# Reshaping a minibinder against leucine-rich repeat-containing protein 51

The starting design is a 65-residue minibinder that lays two helices against leucine-rich repeat-containing protein 51 from Schistosomatidae. All structures and binding outcomes here are computed predictions, not measurements.

Target sequence, possibly a single domain: MTELADKKSDDESFGIFQPLDYSFLNIKNLSDLPVCSPRIIPSINSVIKKDINGKWISQTLKINNNQIEDISTLPIVVYELLGDTSNLTWLDLSCNNIPSIPNSFSSLKHLKIIYMHGNKIATFQEVIKLRQLPKLTKLTLHGNPIEKEKGYFHTVLSILPNLVTLDFTGISRADKQTAALIRRPGQNKH

Starting binder: MRRPTKDDLDRLFDRMERRFSRFLDRILRGLPAEERRRLRRQAFFVFKQFFDLFAYLFFEYYSNN

Co-folded model of the target and the binder:
């Protein structure tokens, strides 16, 4: 096994299990997820199953296209569904009614991808709360009121310099240079 | 050794996202960077919504048949 094969083994393990798909279920409260059945995708290449403790085996949680406003309890719900918050790397919260990103998101430290487009996020103060996610590389925030702020794209990049993709747009070296000139994270309140 | 796979929907979305992104790069070439970013955001909002709706409708059909 080479260094490349080790990475493929991780993908293989991650890619075998289906996302926990709770999309399009008219959900208003995150507490309802554990009592709902996730949508099952019939596929020979992926499965949905639970471990011996009754916890779902997945790295992806899809809750897009519901009516959720409050996501402050998301880490508790993730623990209830998966048994460990460290398993969750991809979170789709798009097209809900979410106005704020709770500080409790800091406990979801393994998130690499967050889709938040089509929500009610209006200020960069909410984006600052995502700095606690050291592995976050892909984010969407378009279709939120914050998109209308002057300098939106590069301001988000100045807050989250480790992003590789914002709003399905790859971040160039020039984008990073522009963001570094607009804001300095150390110049803001800690 | 069996080749690693992602979830079928994740892999499909990744492939379509890359192809759609390359398409947008071609047709938006020549526009100012800010305008290209704005149009990409609008296009990807619609693209993602269609993908999610299609996936939802497909699975609803499969579950009922």
């Amino acid at each position: 096994m080479t260094e490349l094969a080790d990475k493929k083994s991780d993908d293989e393990s991650f890619g075998i299990f289906q996302p926990l798909d709770y999309s399009f279920l008219n959900i208003k409260n995150l507490s309802d997820l554990p009592v709902c059945s996730p949508r099952i995708i019939p596929s020979i290449n992926s499965v949905i199953k639970k471990d011996i403790n009754g916890k779902w085996i997945s790295q992806t949680l899809k809750i897009n296209n519901n009516q959720i406003e409050d996501i402050s309890t998301l880490p508790i719900v993730v623990y209830e569904l998966l048994g460990d918050t460290s398993n969750l790397t991809w979170l789709d919260l798009s097209c809900n009614n979410i106005p704020s990103i709770p500080n409790s998101f800091s406990s979801l430290k393994h998130l690499k991808i967050i889709y938040m487009h089509g929500n009610k996020i209006a200020t960069f103060q909410e984006v600052i709360k995502l700095r606690q996610l050291p592995k976050l590389t892909k984010l969407t925030l378009h279709g939120n009121p914050i998109e209308k702020e002057k300098g939106y794209f590069h301001t988000v990049l100045s807050i989250l310099p480790n992003l590789v993709t914002l709003d399905f747009t790859g971040i160039s070296r020039a984008d990073k240079q522009t963001a570094a000139l607009i804001r300095r994270p150390g110049q803001n309140k800690h | 050794m069996r080749r690693p796979t992602k979830d079928d929907l994740d892999r499909l979305f990744d492939r379509m996202e890359r192809r759609f992104s390359r398409f947008l790069d071609r047709i938006l070439r020549g526009l100012p960077a800010e305008e290209r970013r704005r149009l990409r955001r609008q296009a990807f909002f619609v693209f993602k919504q269609f993908f999610d709706l299609f996936a939802y409708l497909f699975f609803e059909y499969y579950s009922n048949n």

The binder's second helix makes most of the contacts. Its Arg37, Arg41 and Lys48 form salt bridges with target Asp175, Glu147 and Asp92, respectively. Binder Phe44 rests on target Phe168, and Phe45 against target His117 and His142. Further along, binder Tyr56, Phe59 and Tyr62 meet the target loop spanning Arg39 to Pro42. The first helix adds contacts with target Pro19, Trp90 and Phe168, among others. This is our first baseline.

## 1. Arg41His + Tyr62Trp

In this model, Arg41His + Tyr62Trp appears to leave the binder far worse at binding. No reliable pose emerges. In the baseline, Arg41 pairs with target Glu147, and Tyr62 rests on target Pro42. A shorter, mostly neutral histidine probably cannot keep that salt bridge, though either replacement could be responsible.

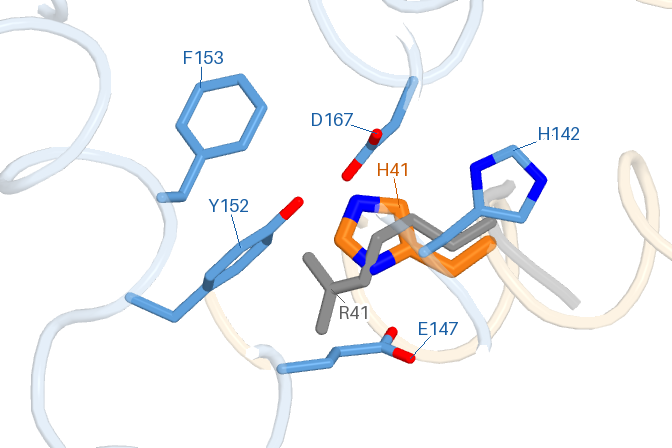
Arg41His near target Glu147, Tyr152 and Asp167, with the old side chain gray, the new one orange and target residues blue. These views use one predicted model apiece and draw its polar contacts as dashes; the text counts only contacts that most of the models share.

## 2. Met1Leu + Glu17Phe + Lys48Ala

Met1Leu + Glu17Phe + Lys48Ala likely disfavors complex formation strongly, and the model cannot place the mutant with confidence. Binder Met1 has no stable partner, while Glu17 touches target Phe168. The more obvious loss is Lys48, since alanine can neither pair with target Asp92 nor stretch along Tyr115 and His117.

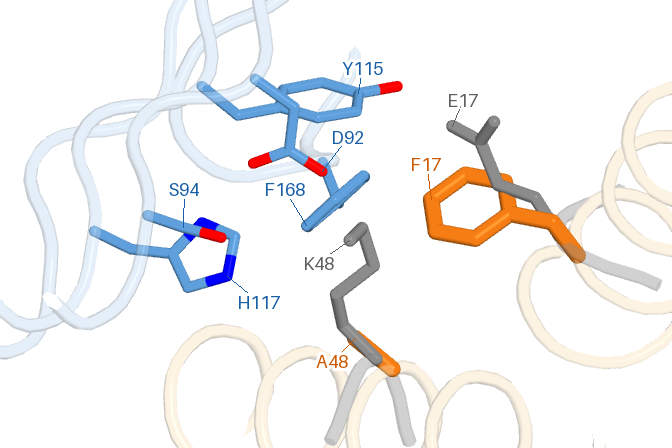
Lys48Ala and Glu17Phe, laid onto the baseline pose, beside target Asp92, Tyr115, His117 and Phe168.

## 3. Asp10Tyr + Tyr62Glu

Modelled with the target, Asp10Tyr + Tyr62Glu is seemingly a weaker binder. The new first-helix tyrosine keeps target Trp90 and adds Pro19, but binder Glu62 gives up the packing on target Pro42. The pose shifts, bringing binder Lys6 onto target Phe17 and breaking binder Asp7's hydrogen bond to target Ser46.

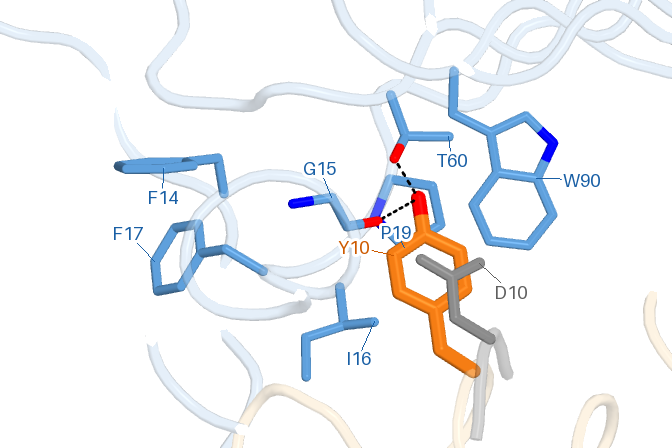
Asp10Tyr with target Phe17, Pro19 and Trp90.

## 4. Met1Tyr + Lys48Phe

Given Met1Tyr + Lys48Phe, the model expects greatly diminished binding. The pose is too uncertain to read. Phenylalanine offers bulk but no charge for target Asp92, and with binder Met1 making no lasting contact, suspicion again falls on losing the lysine.

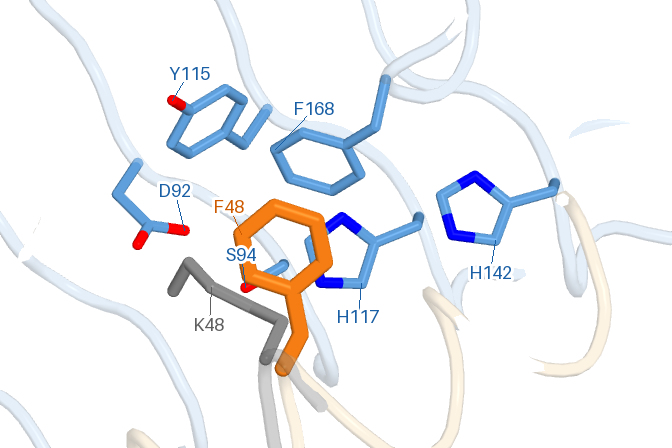
Lys48Phe, laid onto the baseline pose, among target Asp92, Tyr115 and His117.

## 5. Arg2Thr + Lys6Asp + Asp8Tyr

With Arg2Thr + Lys6Asp + Asp8Tyr, predicted binding is essentially unaffected. Binder position 2 stays disengaged, and Asp6 only grazes the target around Gly15 and Ser46. Binder Tyr8 trades a hydrogen bond to target Ser43 for glancing contact, suggesting that bond is dispensable. The baseline stands.

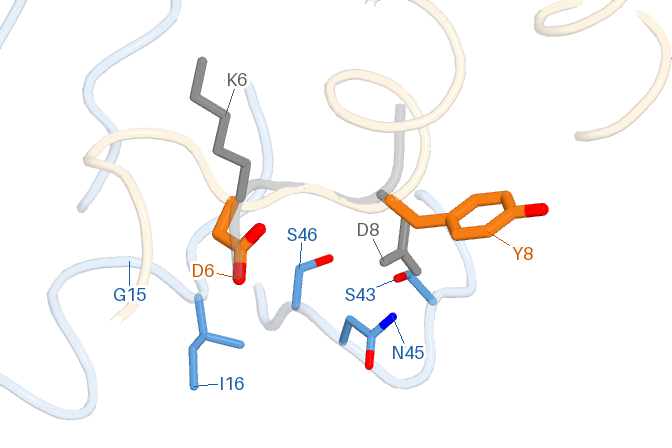
Lys6Asp and Asp8Tyr near target Gly15, Ser43, Asn45 and Ser46.

## 6. Lys6Ser + Leu9Phe

Lys6Ser + Leu9Phe registers as probably neutral for predicted affinity. Binder Ser6 brushes target Pro19 and Asp21, while Phe9 loses leucine's contact with target Ile41. In the shifted pose, binder Thr5 meets target Ser43, but binder Asp7 and Phe59 release target Ser46 and Pro42. Neither replacement is kept.

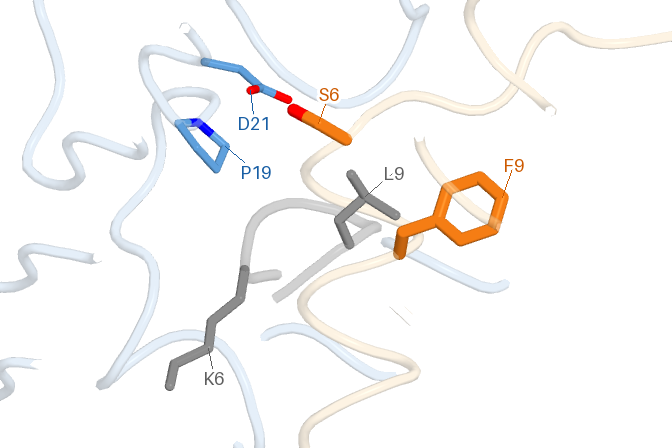
Lys6Ser and Leu9Phe with target Pro19 and Asp21, the old binder laid onto the new pose.

## 7. Met1Phe + Asp8Gln + Arg40Leu

Met1Phe + Asp8Gln + Arg40Leu appears, in this model, to make a much poorer binder. Leucine cannot reproduce the hydrogen bonds from binder Arg40 to target Thr169 and the Phe168 backbone, and Asp8's bond to target Ser43 may also suffer. Without a trustworthy pose, the cause stays open.

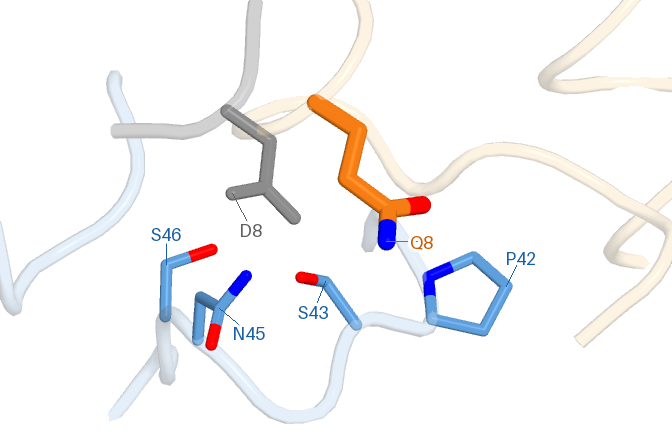
Asp8Gln, laid onto the baseline pose, near target Ser43, Asn45 and Ser46.

## 8. Leu9Tyr + Arg40Ser + Arg41Tyr

Leu9Tyr + Arg40Ser + Arg41Tyr is predicted to disfavor the complex heavily. The binder docks differently: Tyr9 lies on target Phe17, Ser40 lies on target Phe168, and Tyr41 leaves the target's Glu147 site to hydrogen-bond with its Lys62 and Asp92. These new contacts apparently cannot make up for the original arrangement.

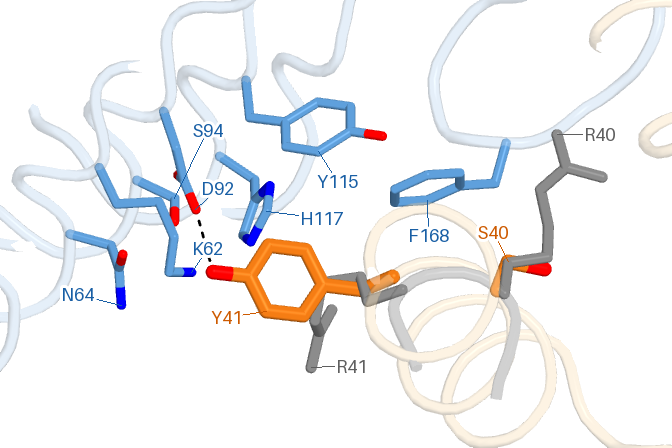
Arg41Tyr and Arg40Ser with target Lys62, Asp92 and Phe168, the old binder laid onto the new pose.

## 9. Arg41Val + Tyr62Trp

The Arg41Val + Tyr62Trp mutant, modelled in complex, seems a far weaker binder. It finds no convincing pose. Short, nonpolar valine cannot replace arginine's salt bridge to target Glu147. However, Tyr62Trp also accompanies the earlier histidine, so its share remains unknown.

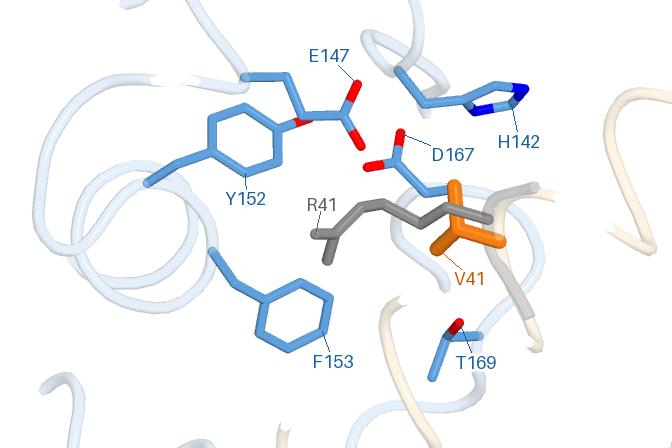
Arg41Val facing target His142, Glu147, Tyr152 and Asp167.

## 10. Lys6Tyr + Glu17Ile

Given Lys6Tyr + Glu17Ile, the model expects improved binding, and this becomes the baseline. Where lysine has no steady partner, binder Tyr6 nestles against target Gln18, Pro19, Asp21 and Ile41, hydrogen-bonding to Asp21. A ring with a polar tip plausibly suits this mixed surface, though the replacements are not tested separately. Binder Ile17 lets go of target Phe168, and the shifted pose costs binder Asp7 and Arg40 their hydrogen bonds.

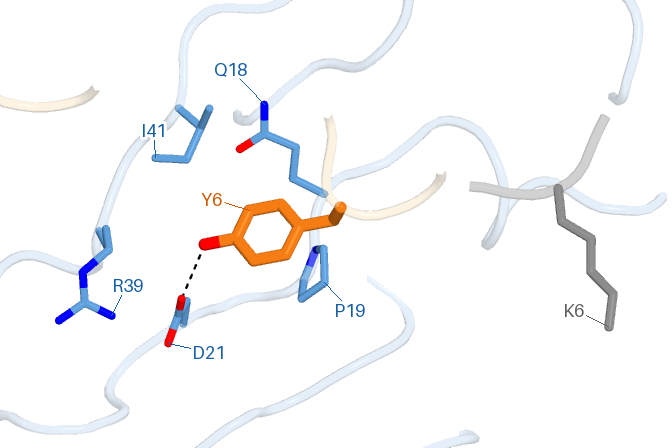
Lys6Tyr with target Gln18, Pro19, Asp21 and Ile41, the old binder laid onto the new pose.

## 11. Asp14Glu + Gln42Pro + Phe59Leu

With Asp14Glu + Gln42Pro + Phe59Leu, computed binding is diminished. The contacts do not explain it: binder positions 14 and 42 remain free, Leu59 keeps target Ile41, and contacts with target Asp92, Cys95 and Phe168 are even gained. Proline may strain the second helix, or leucine may cover less surface than the ring.

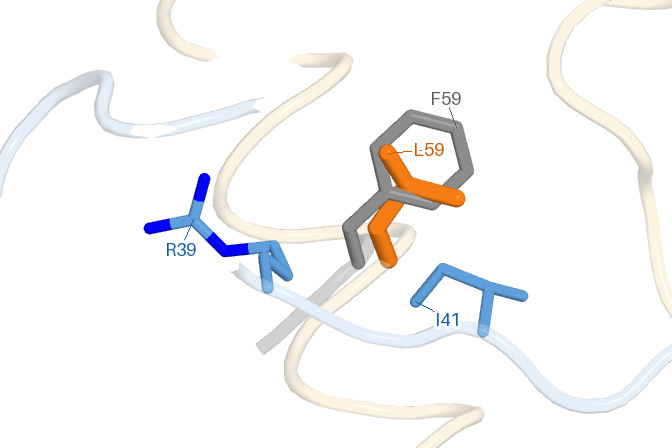
Phe59Leu beside target Arg39 and Ile41.

## 12. Asp7Glu + Arg40Gln + Phe59Trp

Asp7Glu + Arg40Gln + Phe59Trp shows a predicted affinity gain, and all three replacements join the baseline. Binder Trp59 spans target Arg39 as well as Ile41, and a broad indole against arginine is a plausible source of the gain. Binder Glu7 only skims target Phe14 and Gly15, while Gln40 drops a marginal contact with target Thr169. Binder Arg41 loses its packing on target Glu147 but keeps the salt bridge.

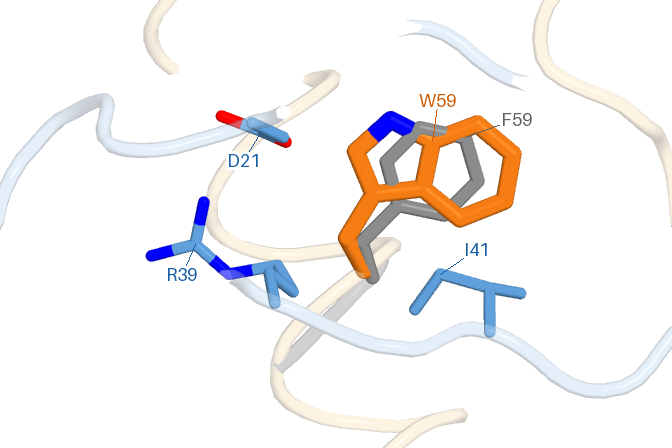
Phe59Trp with target Asp21, Arg39 and Ile41.

## 13. Asp10Gln + Lys48Leu

In this model, Asp10Gln + Lys48Leu appears to leave binding far worse, with no dependable pose. In the baseline, Asp10 rests on target Trp90, and Lys48 lies along target Tyr115, His117 and Phe168 without a steady salt bridge. If lysine is the critical loss, its reach and fit among those rings may matter alongside its charge.

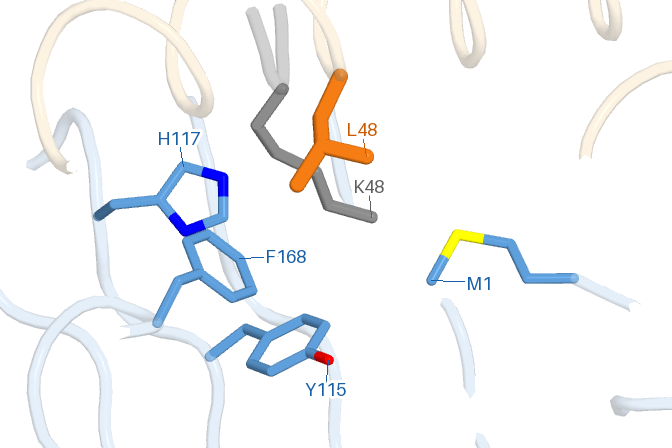
Lys48Leu among target Tyr115, His117 and Phe168.

## 14. Asp14Glu + Tyr56Ala

Asp14Glu + Tyr56Ala likely disfavors the modelled complex. Previously idle, binder position 14 gains a salt bridge to target Lys138 and a hydrogen bond to target Tyr115. But binder Ala56 keeps only target Phe24, losing Arg39, and as the pose shifts binder Tyr6 releases target Asp21 and Ile41. Those losses seem to outweigh the polar gains.

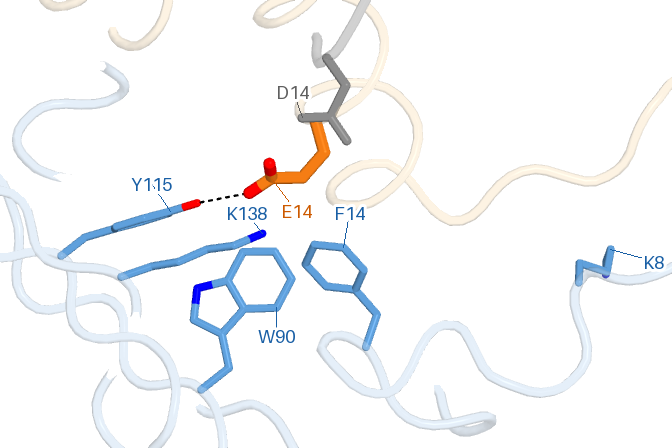
Asp14Glu near target Trp90, Tyr115 and Lys138.

## 15. Thr5Gln + Arg11Tyr + Trp59Gln

The modelled Thr5Gln + Arg11Tyr + Trp59Gln mutant is seemingly a weaker binder. Its Gln5 adds a hydrogen bond to target Asn45, and its position 11 moves from target Lys8 to Phe14. Binder Gln59 retains target Ile41 but loses Arg39, while binder Tyr6 parts from target Asp21. This is consistent with a preference for a large ring at binder position 59.

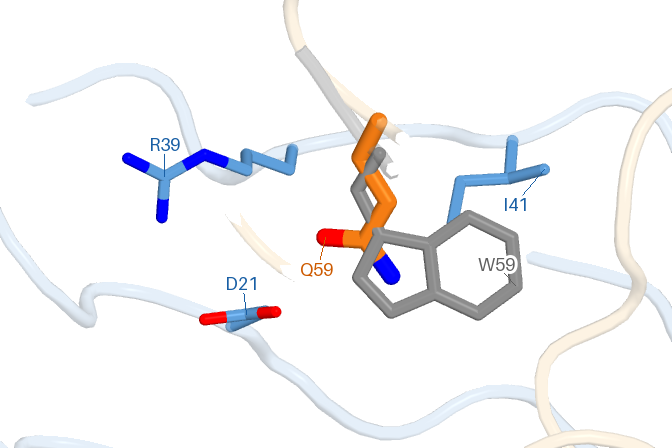
Trp59Gln with target Asp21, Arg39 and Ile41.

## What this target wants

The best predicted design is mutant 12, which has a confidently modelled interface and carries Lys6Tyr + Asp7Glu + Glu17Ile + Arg40Gln + Phe59Trp relative to the start.

Final binder: MRRPTYEDLDRLFDRMIRRFSRFLDRILRGLPAEERRRLQRQAFFVFKQFFDLFAYLFWEYYSNN

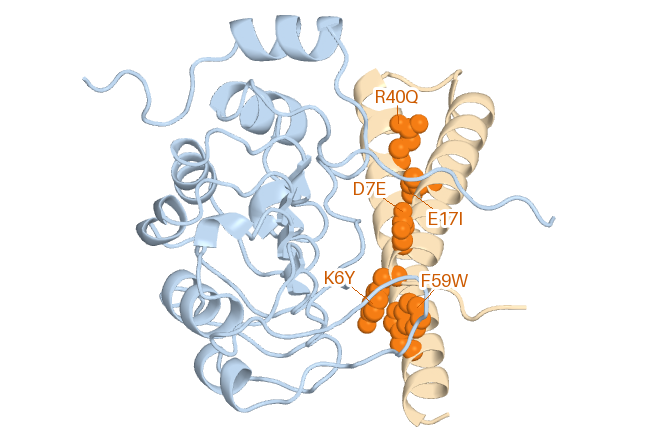
The final complex, with the target pale blue, the binder pale orange and side chains that differ from the start as orange spheres.

Every mutant combines replacements, so preferences at single positions are inferences. The predictions favor long, positive side chains at binder 41 and 48: arginine toward target Glu147, and lysine along target Tyr115 and His117. Binder Arg37, Phe13, Phe44 and Phe45 also carry the interface, though they are never varied, whereas Arg40 can give way to glutamine.

Around target Pro19, Phe24 and Arg39, the predictions favor large aromatics on the binder: Tyr6, with its hydrogen bond to target Asp21, together with Tyr56 and Trp59. They argue against shrinking those rings, even alongside new polar contacts, against neutral replacements for Arg41 or Lys48, and, more tentatively, against proline within the second helix.